# Side-chain preferences at an antibody interface with HigA

## The sequences and the site

The target is the bacterial antitoxin HigA: MTRVTDLHQRWSDDPAYQKAHQDQAEEFALASVLIAARTRAGLSQADVAARMGTTQSAVARMEGGGTVPSVRSLLKYAEATGSRLTVALDPR

The starting binder is an antibody Fv: VH: EVQLVQSGGGLVQPGRSLRLSCTASGFTFSDYNMSWVRQAPGKGLEWVGFIRSKAFGSTTEYAASVKGRFTISRDDSKSIAYLQMNSLKTEDTAVYYCTRILLGEAYWGQGTLVTVSS VL: DVVMTQSPLSLPVTPGEPASISCRSSQSLLLSKRIGLLDWYLQKPGQSPQLLIYLMSNRASGVPDRFSGSGSGTDFTLKISRVEAEDVGVYYCMQTLNSPRYTFGPGTKVDIK

Here is the predicted structure of the unmutated complex.
């Protein structure tokens, strides 16, 4: 449980907090993209898995960030959900 | 501004039919899925069915309680979603909502009361 | 089918005090420690439902930070840190595991004592 504003302020200078915060933000960002695509398609995890030729468990791990998915897996997910994959590396 | 404006409710006898309309504005209607959710008086929310966007073939899904009796359709040129309710039963009495549910956002119509009573 | 339950079904509150609502699912909705396929809605008296929390713990746009969500496995909690009079209404959890087939909990009615 988090009071996000309070925790972010108290931990922002701690190097371990910086890494943990960045990892959580990246996990949520990818999960949001994948789940939004599936939601727009009106598909369950099982439906996506069937279209990708994989298991529902694999789709769930992909969405939850258990293992960083390969670009090939992301392209298959995009195809299964009627989405287009685009990647950008923006400067800081 | 996204708006979902509903019409078509009323009082009907069991066995009769009624069609509800949900008119959308403020977004490109054909790009979005639409859901119907109902709420019996004094009760909770119950998902009724779903119609996919044009890009996904406008295919439909229904709750077991209404499958075979209710039909969801869409007219993308008029930005309207429809709920055709046939063979109505007293247990279908509810406020019916159309809704656009996405990740992190949801828009709901104002609700339309359907009363099925002798 | 994913069955959703909630407790309590009725929750009298005093403004300024915290409140906590529980939701339980018949299947795990968790994807990770912070991500679950569960949303929370509030239906204020005479109004349509409005989204409060999505993916278990994320506030929807415009939702005050006194609302927070958490969970593990099949058990989920919505907390209101300091209840305000405008928070009265019925709170529903909704599973999104079986999109597009959503299932709602039975609701928790929050009222002022």
């Amino acid at each position: 449980m988090t009071r996000v504003t309070d925790l972010h302020q108290r931990w922002s200078d701690d190097p371990a907090y910086q890494k943990a915060h960045q990892d959580q933000a990246e996990e949520f960002a990818l999960a949001s993209v994948l789940i939004a695509a599936r939601t727009r398609a009106g598909l369950s995890q099982a439906d996506v898995a069937a279209r990708m030729g994989t298991t529902q468990s694999a789709v769930a791990r992909m969405e939850g960030g258990g293992t960083v998915p390969s670009v090939r897996s992301l392209l298959k997910y995009a195809e299964a959900t009627g989405s287009r994959l685009t990647v950008a590396l923006d400067p800081r | 501004e996204v708006q979902l404006v509903q019409s078509g409710g009323g009082l009907v006898q069991p066995g009769r039919s009624l069609r509800l309309s949900c008119t959308a504005s403020g977004f490109t209607f054909s790009d979005y899925n639409m859901s119907w959710v109902r709420q019996a008086p004094g009760k909770g929310l119950e998902w009724v069915g779903f119609i996919r966007s044009k890009a996904f073939g406008s295919t439909t899904e229904y709750a077991a309680s209404v499958k075979g009796r209710f039909t969801i359709s869409r007219d993308d040129s008029k930005s309207i979603a429809y709920l055709q309710m046939n063979s109505l039963k007293t247990e279908d009495t509810a406020v019916y909502y159309c809704t656009r549910i996405l990740l992190g956002e949801a828009y709901w119509g104002q609700g339309t009361l359907v009363t099925v009573s002798s | 089918d994913v069955v959703m339950t909630q407790s309590p079904l009725s929750l009298p509150v005093t403004p300024g005090e915290p409140a906590s609502i529980s939701c339980r699912s018949s299947q795990s909705l968790l994807l990770s420690k912070r991500i679950g396929l569960l949303d929370w809605y509030l239906q204020k008296p005479g109004q349509s439902p409005q989204l409060l929390i999505y993916l278990m713990s994320n506030r929807a746009s415009g939702v005050p930070d006194r609302f927070s969500g958490s969970g593990s496995g099949t058990d989920f909690t919505l907390k209101i840190s300091r209840v305000e009079a405008e928070d009265v209404g019925v709170y529903y959890c909704m599973q999104t595991l079986n999109s597009p087939r959503y299932t709602f909990g039975p609701g928790t009615k929050v009222d002022i004592k």

Residues are numbered sequentially along each chain, not by an antibody convention. Binder residues are labelled heavy or light, and unlabelled residues belong to HigA. All structures and outcomes here are computed predictions; none was measured in a laboratory.

The site consists mostly of helices, with a loop running from G42 to S44. In the starting design, heavy N33, F50 and R52 meet the stretch from T39 to G42, heavy F56 rests against A41 and T81, and heavy L103 lies on S32, I35 and A36. The light chain surrounds F28 and reaches A60, E63 and G64. Each trial mutates the incumbent, the best design so far, and is compared with it. Mutations are carried forward only when the variant becomes the incumbent.

## CDR-H2 and the light-chain loops

Trial 1, heavy R52->Y/F56->V, ranks far lower than the starting design. Heavy R52 hydrogen-bonds to the backbone of A41 and G42, whereas tyrosine keeps only the G42 bond. The short valine loses the ring's contacts with A41 and T81, and heavy N33 loses its bond to T39. Either CDR-H2 mutation could account for the drop.

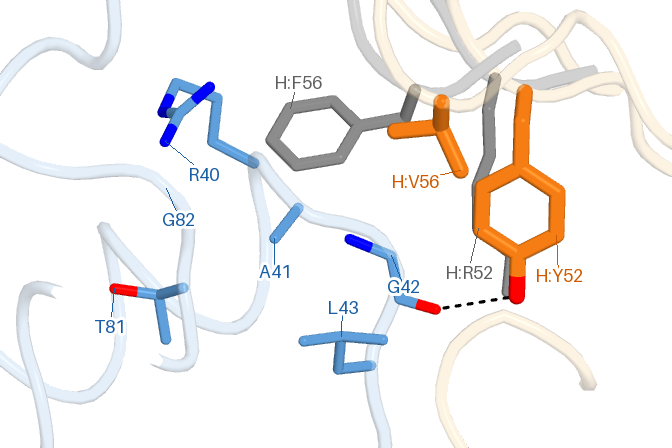
Heavy R52->Y/F56->V near A41, G42 and T81, with old side chains gray, new ones orange and target residues blue. The close-ups each come from a single predicted structure, whose polar contacts are dashed; only those that persist from model to model count as bonds in the text.

Trial 2 makes heavy A55->K / light L97->F and ranks higher, becoming the incumbent. Where alanine has no stable contact, the longer lysine reaches the backbone of G82 with a hydrogen bond. Light F97, in CDR-L3, only grazes the target, as the leucine does. Heavy F56 also gains R51 and light L31 gains I35, so the benefit may be partly indirect and cannot be assigned to one mutation.

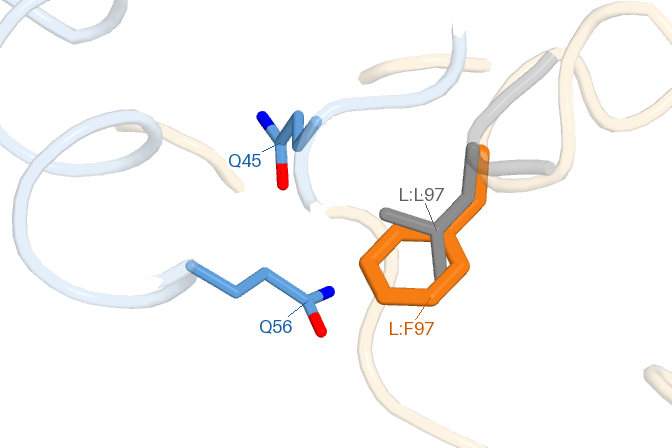
Light L97->F beside Q45 and Q56.

In trial 3, light L31->D/S99->R ranks far lower. No reliable pose emerges, so only the old contacts are known: light L31 lies against I35, A60 and E63, and light S99 bonds to S44 backbone to backbone. A carboxylate beside nonpolar residues and the acidic E63 is plausibly unfavorable, though the arginine may share the blame.

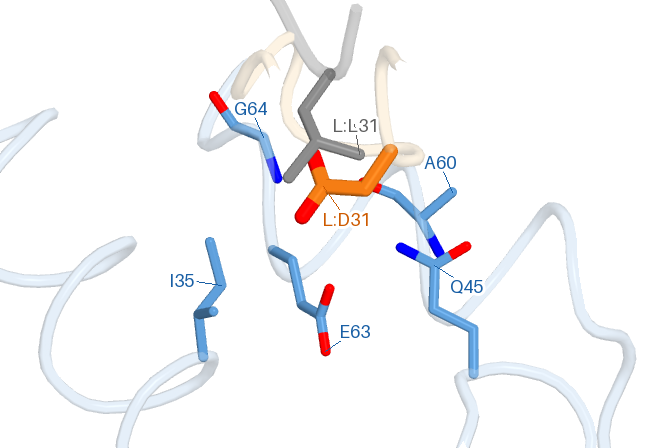
Light L31->D, laid onto the earlier design's pose, near I35, A60 and E63.

With heavy K55->A / light F97->Q, trial 4 ranks about level, and the incumbent stays. The bond to G82 disappears, while light Q97 hydrogen-bonds to Q45 and Q56 and, through its backbone, to R38. These polar contacts may offset the missing lysine, or the lysine may matter little.

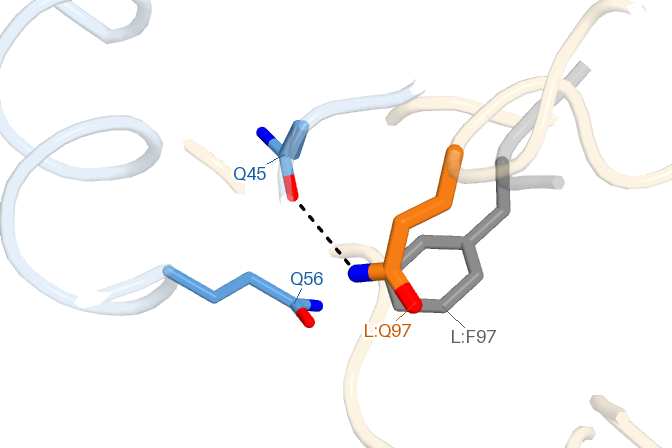
Light F97->Q with Q45 and Q56.

## The nonpolar contacts and their neighbors

Trial 5 introduces heavy F56->N / light I35->Y and ranks lower. Asparagine retains A41 but lets go of R51 and T81. In CDR-L1, the tyrosine keeps the contact with F28, adds a hydrogen bond to its backbone and reaches A31. Those additions may be too little to replace the broad surface of the heavy-chain ring.

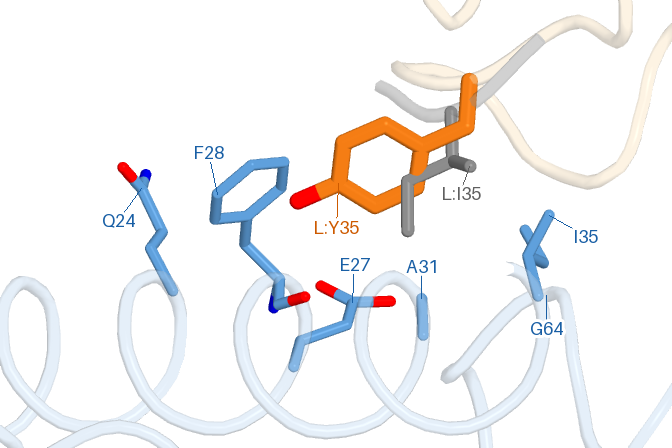
Light I35->Y near F28 and A31.

Heavy F56->L/L103->K, in trial 6, ranks far lower. The variant cannot be placed on HigA with confidence. In the incumbent, heavy L103 of CDR-H3 covers S32, I35 and A36, a largely nonpolar helix face. Burying a lysine there is probably costly, although the ring at heavy 56 is removed at the same time.

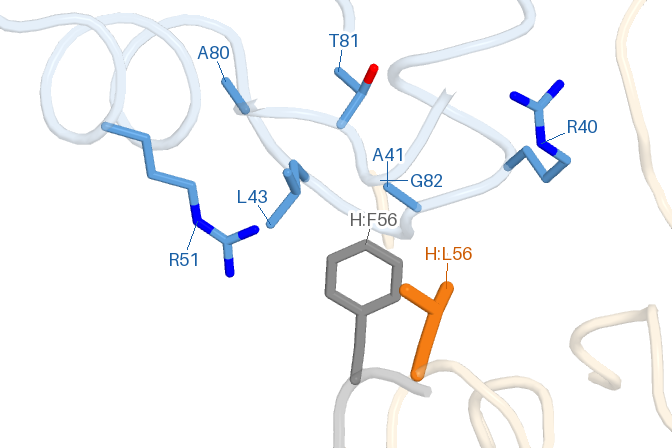
Heavy F56->L among A41, L43, R51 and T81.

Trial 7 tests light L31->M/F97->M, which ranks lower. Light M31 holds A60 but loses I35 and E63, while light M97 stays as peripheral as the phenylalanine. The contacts point toward light 31, where a flexible, unbranched side chain may fit less well than leucine despite being similarly hydrophobic.

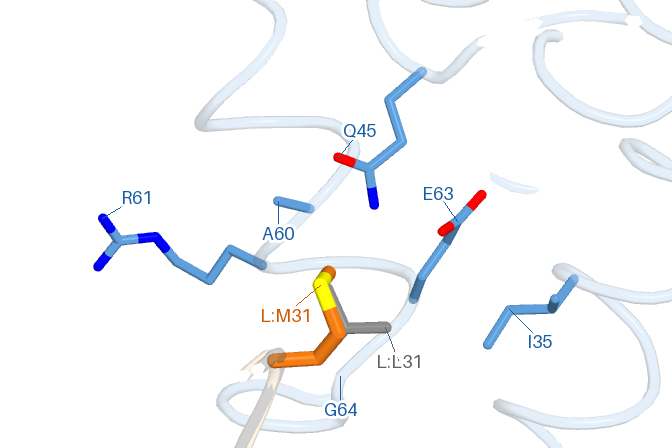
Light L31->M facing I35, A60 and E63.

The pair in trial 8, heavy F56->R / light S32->R, ranks lower. Light S32 touches G64; arginine extends this to G65 and forms a salt bridge with E27. Heavy R56, however, keeps only A41, and heavy K55 loses its bond to G82. A positive charge near R51 is plausibly a poor substitute for the aromatic ring.

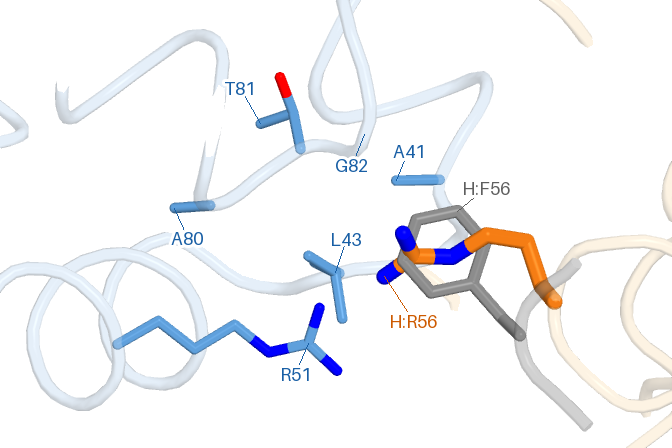
Heavy F56->R near A41, R51 and T81.

In trial 9, heavy L103->I / light R34->H ranks lower. Isoleucine, which branches closer to the backbone, keeps I35 and A36 but trades S32 for T39. Histidine touches Q24 as the arginine does, and heavy F56 loses R51. Altered shape or reduced positive charge could be responsible; these modest contact changes do not settle it.

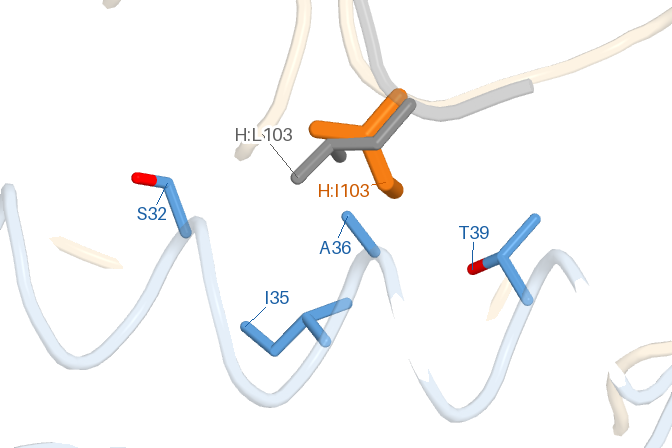
Heavy L103->I against S32, I35, A36 and T39.

## CDR-L3 and the edge around F28

Trial 10 combines heavy I101->F / light F97->S and ranks about the same, so neither is kept. Both side chains at heavy 101 merely brush T39, giving the larger ring little to do. Light S97 adds a hydrogen bond to Q45 with no evident net benefit.

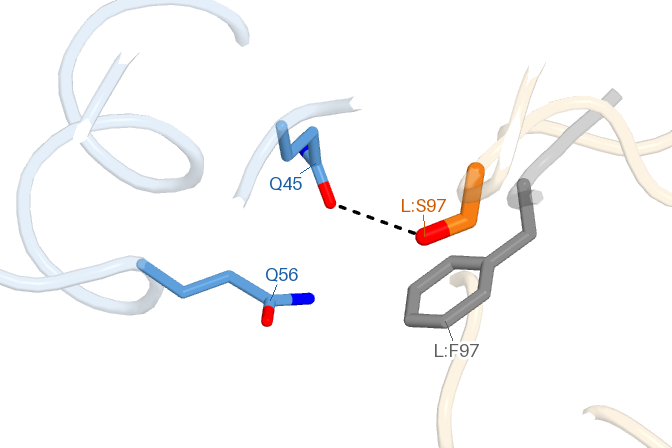
Light F97->S beside Q45 and Q56.

With light R34->S/Y54->N, trial 11 ranks lower. The arginine rests on Q24, but serine only skims Q24 and E27. At light 54, a framework position, asparagine loses the tyrosine's faint contact with F28. Shortening both may leave this edge less well covered, although the lost contacts are a thin explanation.

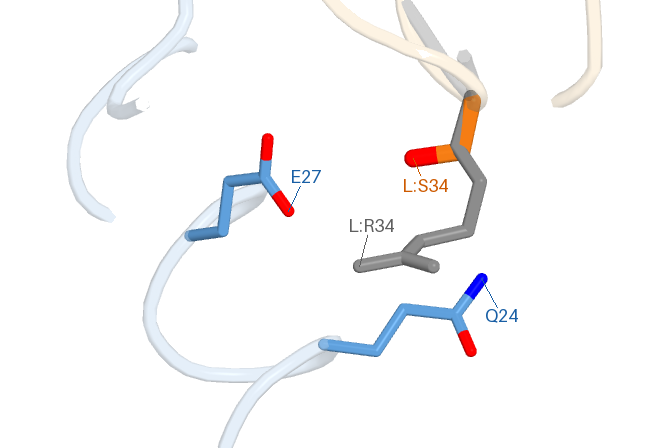
Light R34->S near Q24 and E27.

Light L30->F/F97->Q leaves the ranking essentially unchanged in trial 12, and the incumbent stands. Light L30 has no lasting contact, and phenylalanine scarcely reaches A60. Light Q97 again hydrogen-bonds to Q45, this time with heavy K55 present. Together with trials 4 and 10, this suggests that light 97 tolerates quite different side chains.

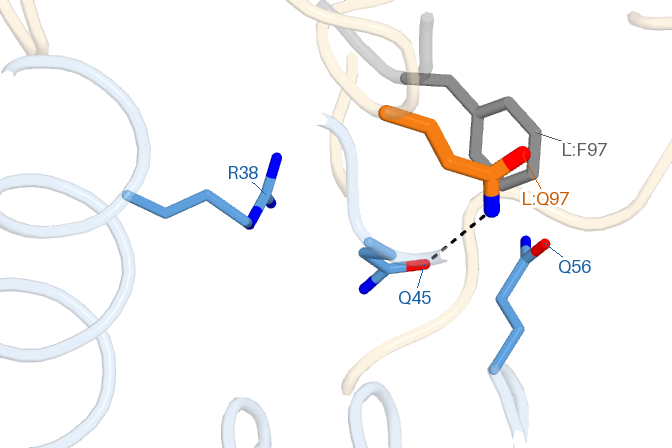
Light F97->Q with R38, Q45 and Q56.

Trial 13 makes light N58->Q/S99->W and ranks higher, so both mutations pass into the new incumbent. Glutamine lies on F28 as asparagine does. Tryptophan exchanges the serine's backbone bond to S44 for a hydrogen bond to the backbone of T39, and spreads over T39 and G42. An indole offers both a flat face and a donor, which plausibly suits the exposed backbone around a glycine, but its effect is not separated from the glutamine's.

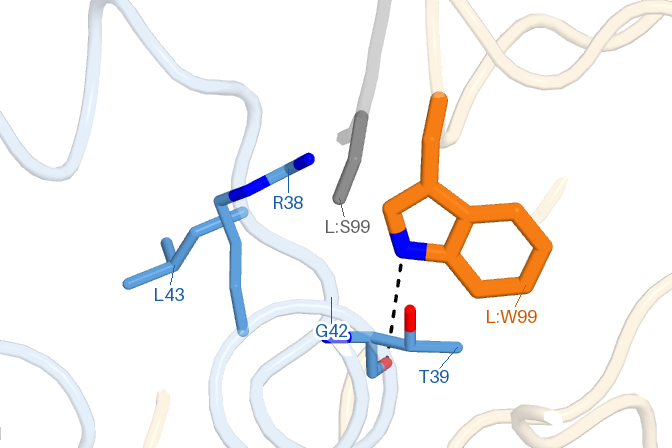
Light S99->W near R38, T39, G42 and L43.

## The helix and loop from E27 to Q45

In trial 14, heavy F56->L/L103->N ranks far lower than the new incumbent. Heavy F56 now spans A41, L43, R51 and T81, of which leucine retains only A41. Heavy N103 still touches I35 and A36 and hydrogen-bonds to S32, but that may not repay the cost of stripping water from an amide. Since trial 6 shares the mutation at heavy 56, neither trial isolates the cost of polarity at heavy 103.

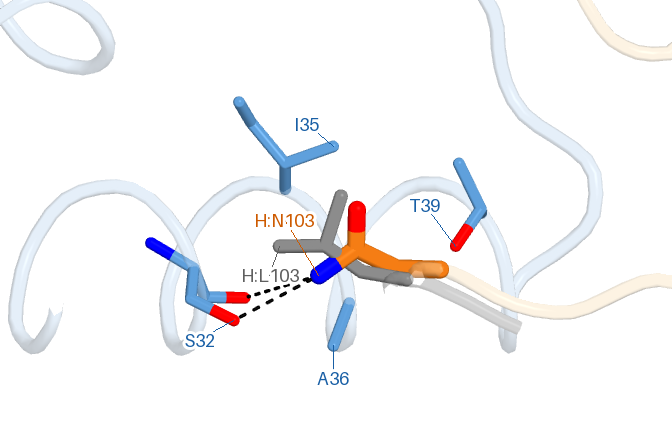
Heavy L103->N against S32, I35 and A36.

Trial 15, heavy N33->A/K55->A, ranks lower. In CDR-H1, heavy N33 bonds to the backbone of T39 and R40, whereas alanine manages only a main-chain bond to R40. The link from heavy 55 to G82 also goes. Because trial 4 tolerates the same lysine mutation, the asparagine seems the likelier source of the loss, though the backgrounds differ.

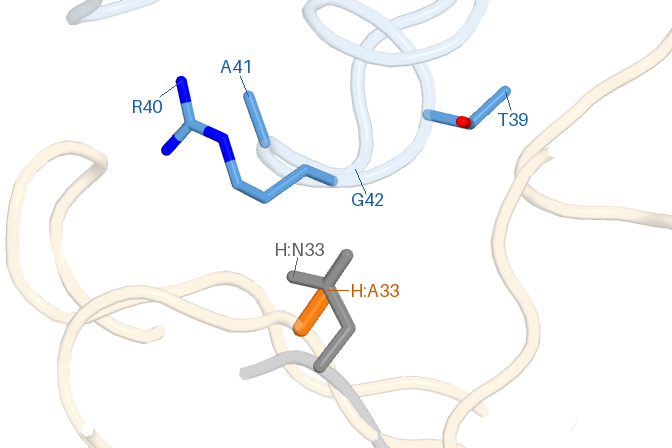
Heavy N33->A beside T39 and R40.

Light R34->K/S57->T ranks on a par with the incumbent in trial 16 and is not adopted. In this incumbent, light R34 forms a salt bridge with E27 and leans on F28; lysine only grazes Q24. Threonine loses the serine's marginal contact with F28, while light L55 picks that residue up. The salt bridge therefore appears dispensable, at least when the positive charge remains.

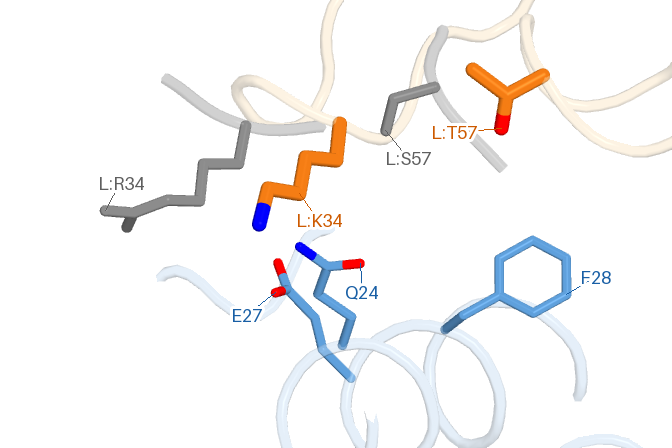
Light R34->K/S57->T near Q24, E27 and F28.

Trial 17 introduces light L55->R/Q58->K and ranks lower. In CDR-L2, arginine leaves I35 to touch F28 and hydrogen-bond to S32, while lysine gives up the glutamine's contact with F28. The salt bridge from light R34 is also lost. Added charges are probably a poor match for the nonpolar surface of F28 and I35.

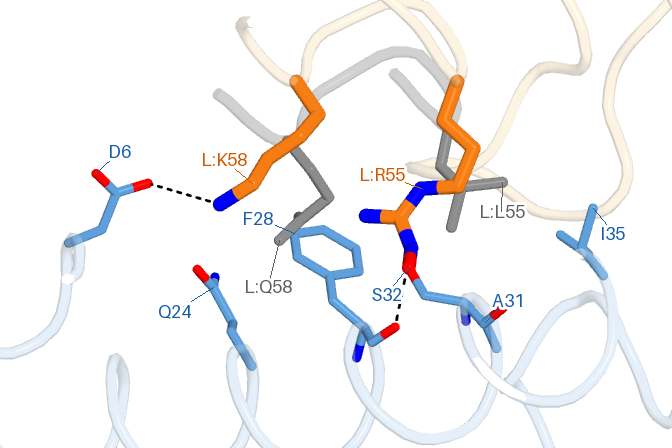
Light L55->R/Q58->K around F28, S32 and I35.

With heavy F50->R / light L31->S, trial 18 ranks far lower. The phenylalanine sits on G42, which arginine hardly reaches. Serine gains a hydrogen bond to Q45 but abandons the leucine's contacts with I35, A60, E63 and G64. Both mutations replace nonpolar packing with polar groups, and either could explain the fall.

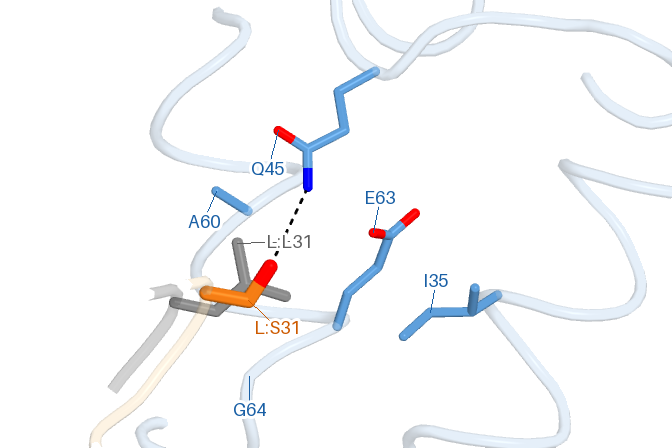
Light L31->S among I35, Q45, A60, E63 and G64.

## What HigA wants from a binder

The best design overall comes from trial 13: VH: EVQLVQSGGGLVQPGRSLRLSCTASGFTFSDYNMSWVRQAPGKGLEWVGFIRSKKFGSTTEYAASVKGRFTISRDDSKSIAYLQMNSLKTEDTAVYYCTRILLGEAYWGQGTLVTVSS VL: DVVMTQSPLSLPVTPGEPASISCRSSQSLLLSKRIGLLDWYLQKPGQSPQLLIYLMSQRASGVPDRFSGSGSGTDFTLKISRVEAEDVGVYYCMQTFNWPRYTFGPGTKVDIK

It carries heavy A55->K and light N58->Q/L97->F/S99->W, ranks far higher than the start, and has a confidently predicted interface.

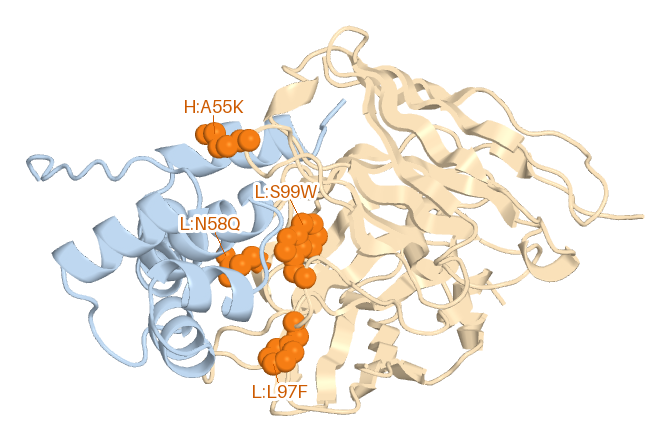
The whole final complex, with HigA pale blue, the binder pale orange and side chains that differ from the start as orange spheres.

The predictions favor well-shaped nonpolar anchors: phenylalanine at heavy 56 against A41, L43, R51 and T81; leucine at heavy 103 on S32, I35 and A36; and leucine at light 31 between I35 and the helix bearing A60. Every variant that replaces one ranks lower, even when the substitute is hydrophobic. Since mutations always come in pairs, these individual roles remain inferences.

Around T39 to G42, the predictions favor hydrogen-bond donors and flat side chains that meet the target's backbone, as heavy N33, F50 and R52 and light W99 do. Near F28 and I35, they favor leucine at light 55, a neutral amide at light 58 and a long basic residue at light 34. Light 97 accepts phenylalanine, glutamine or serine, and the separate value of heavy K55 is uncertain.

The changes to avoid are shrinking the anchors, making them polar or charged, and adding positive charge to CDR-L2. In these models, new hydrogen bonds or salt bridges do not rescue a design that has lost an anchor.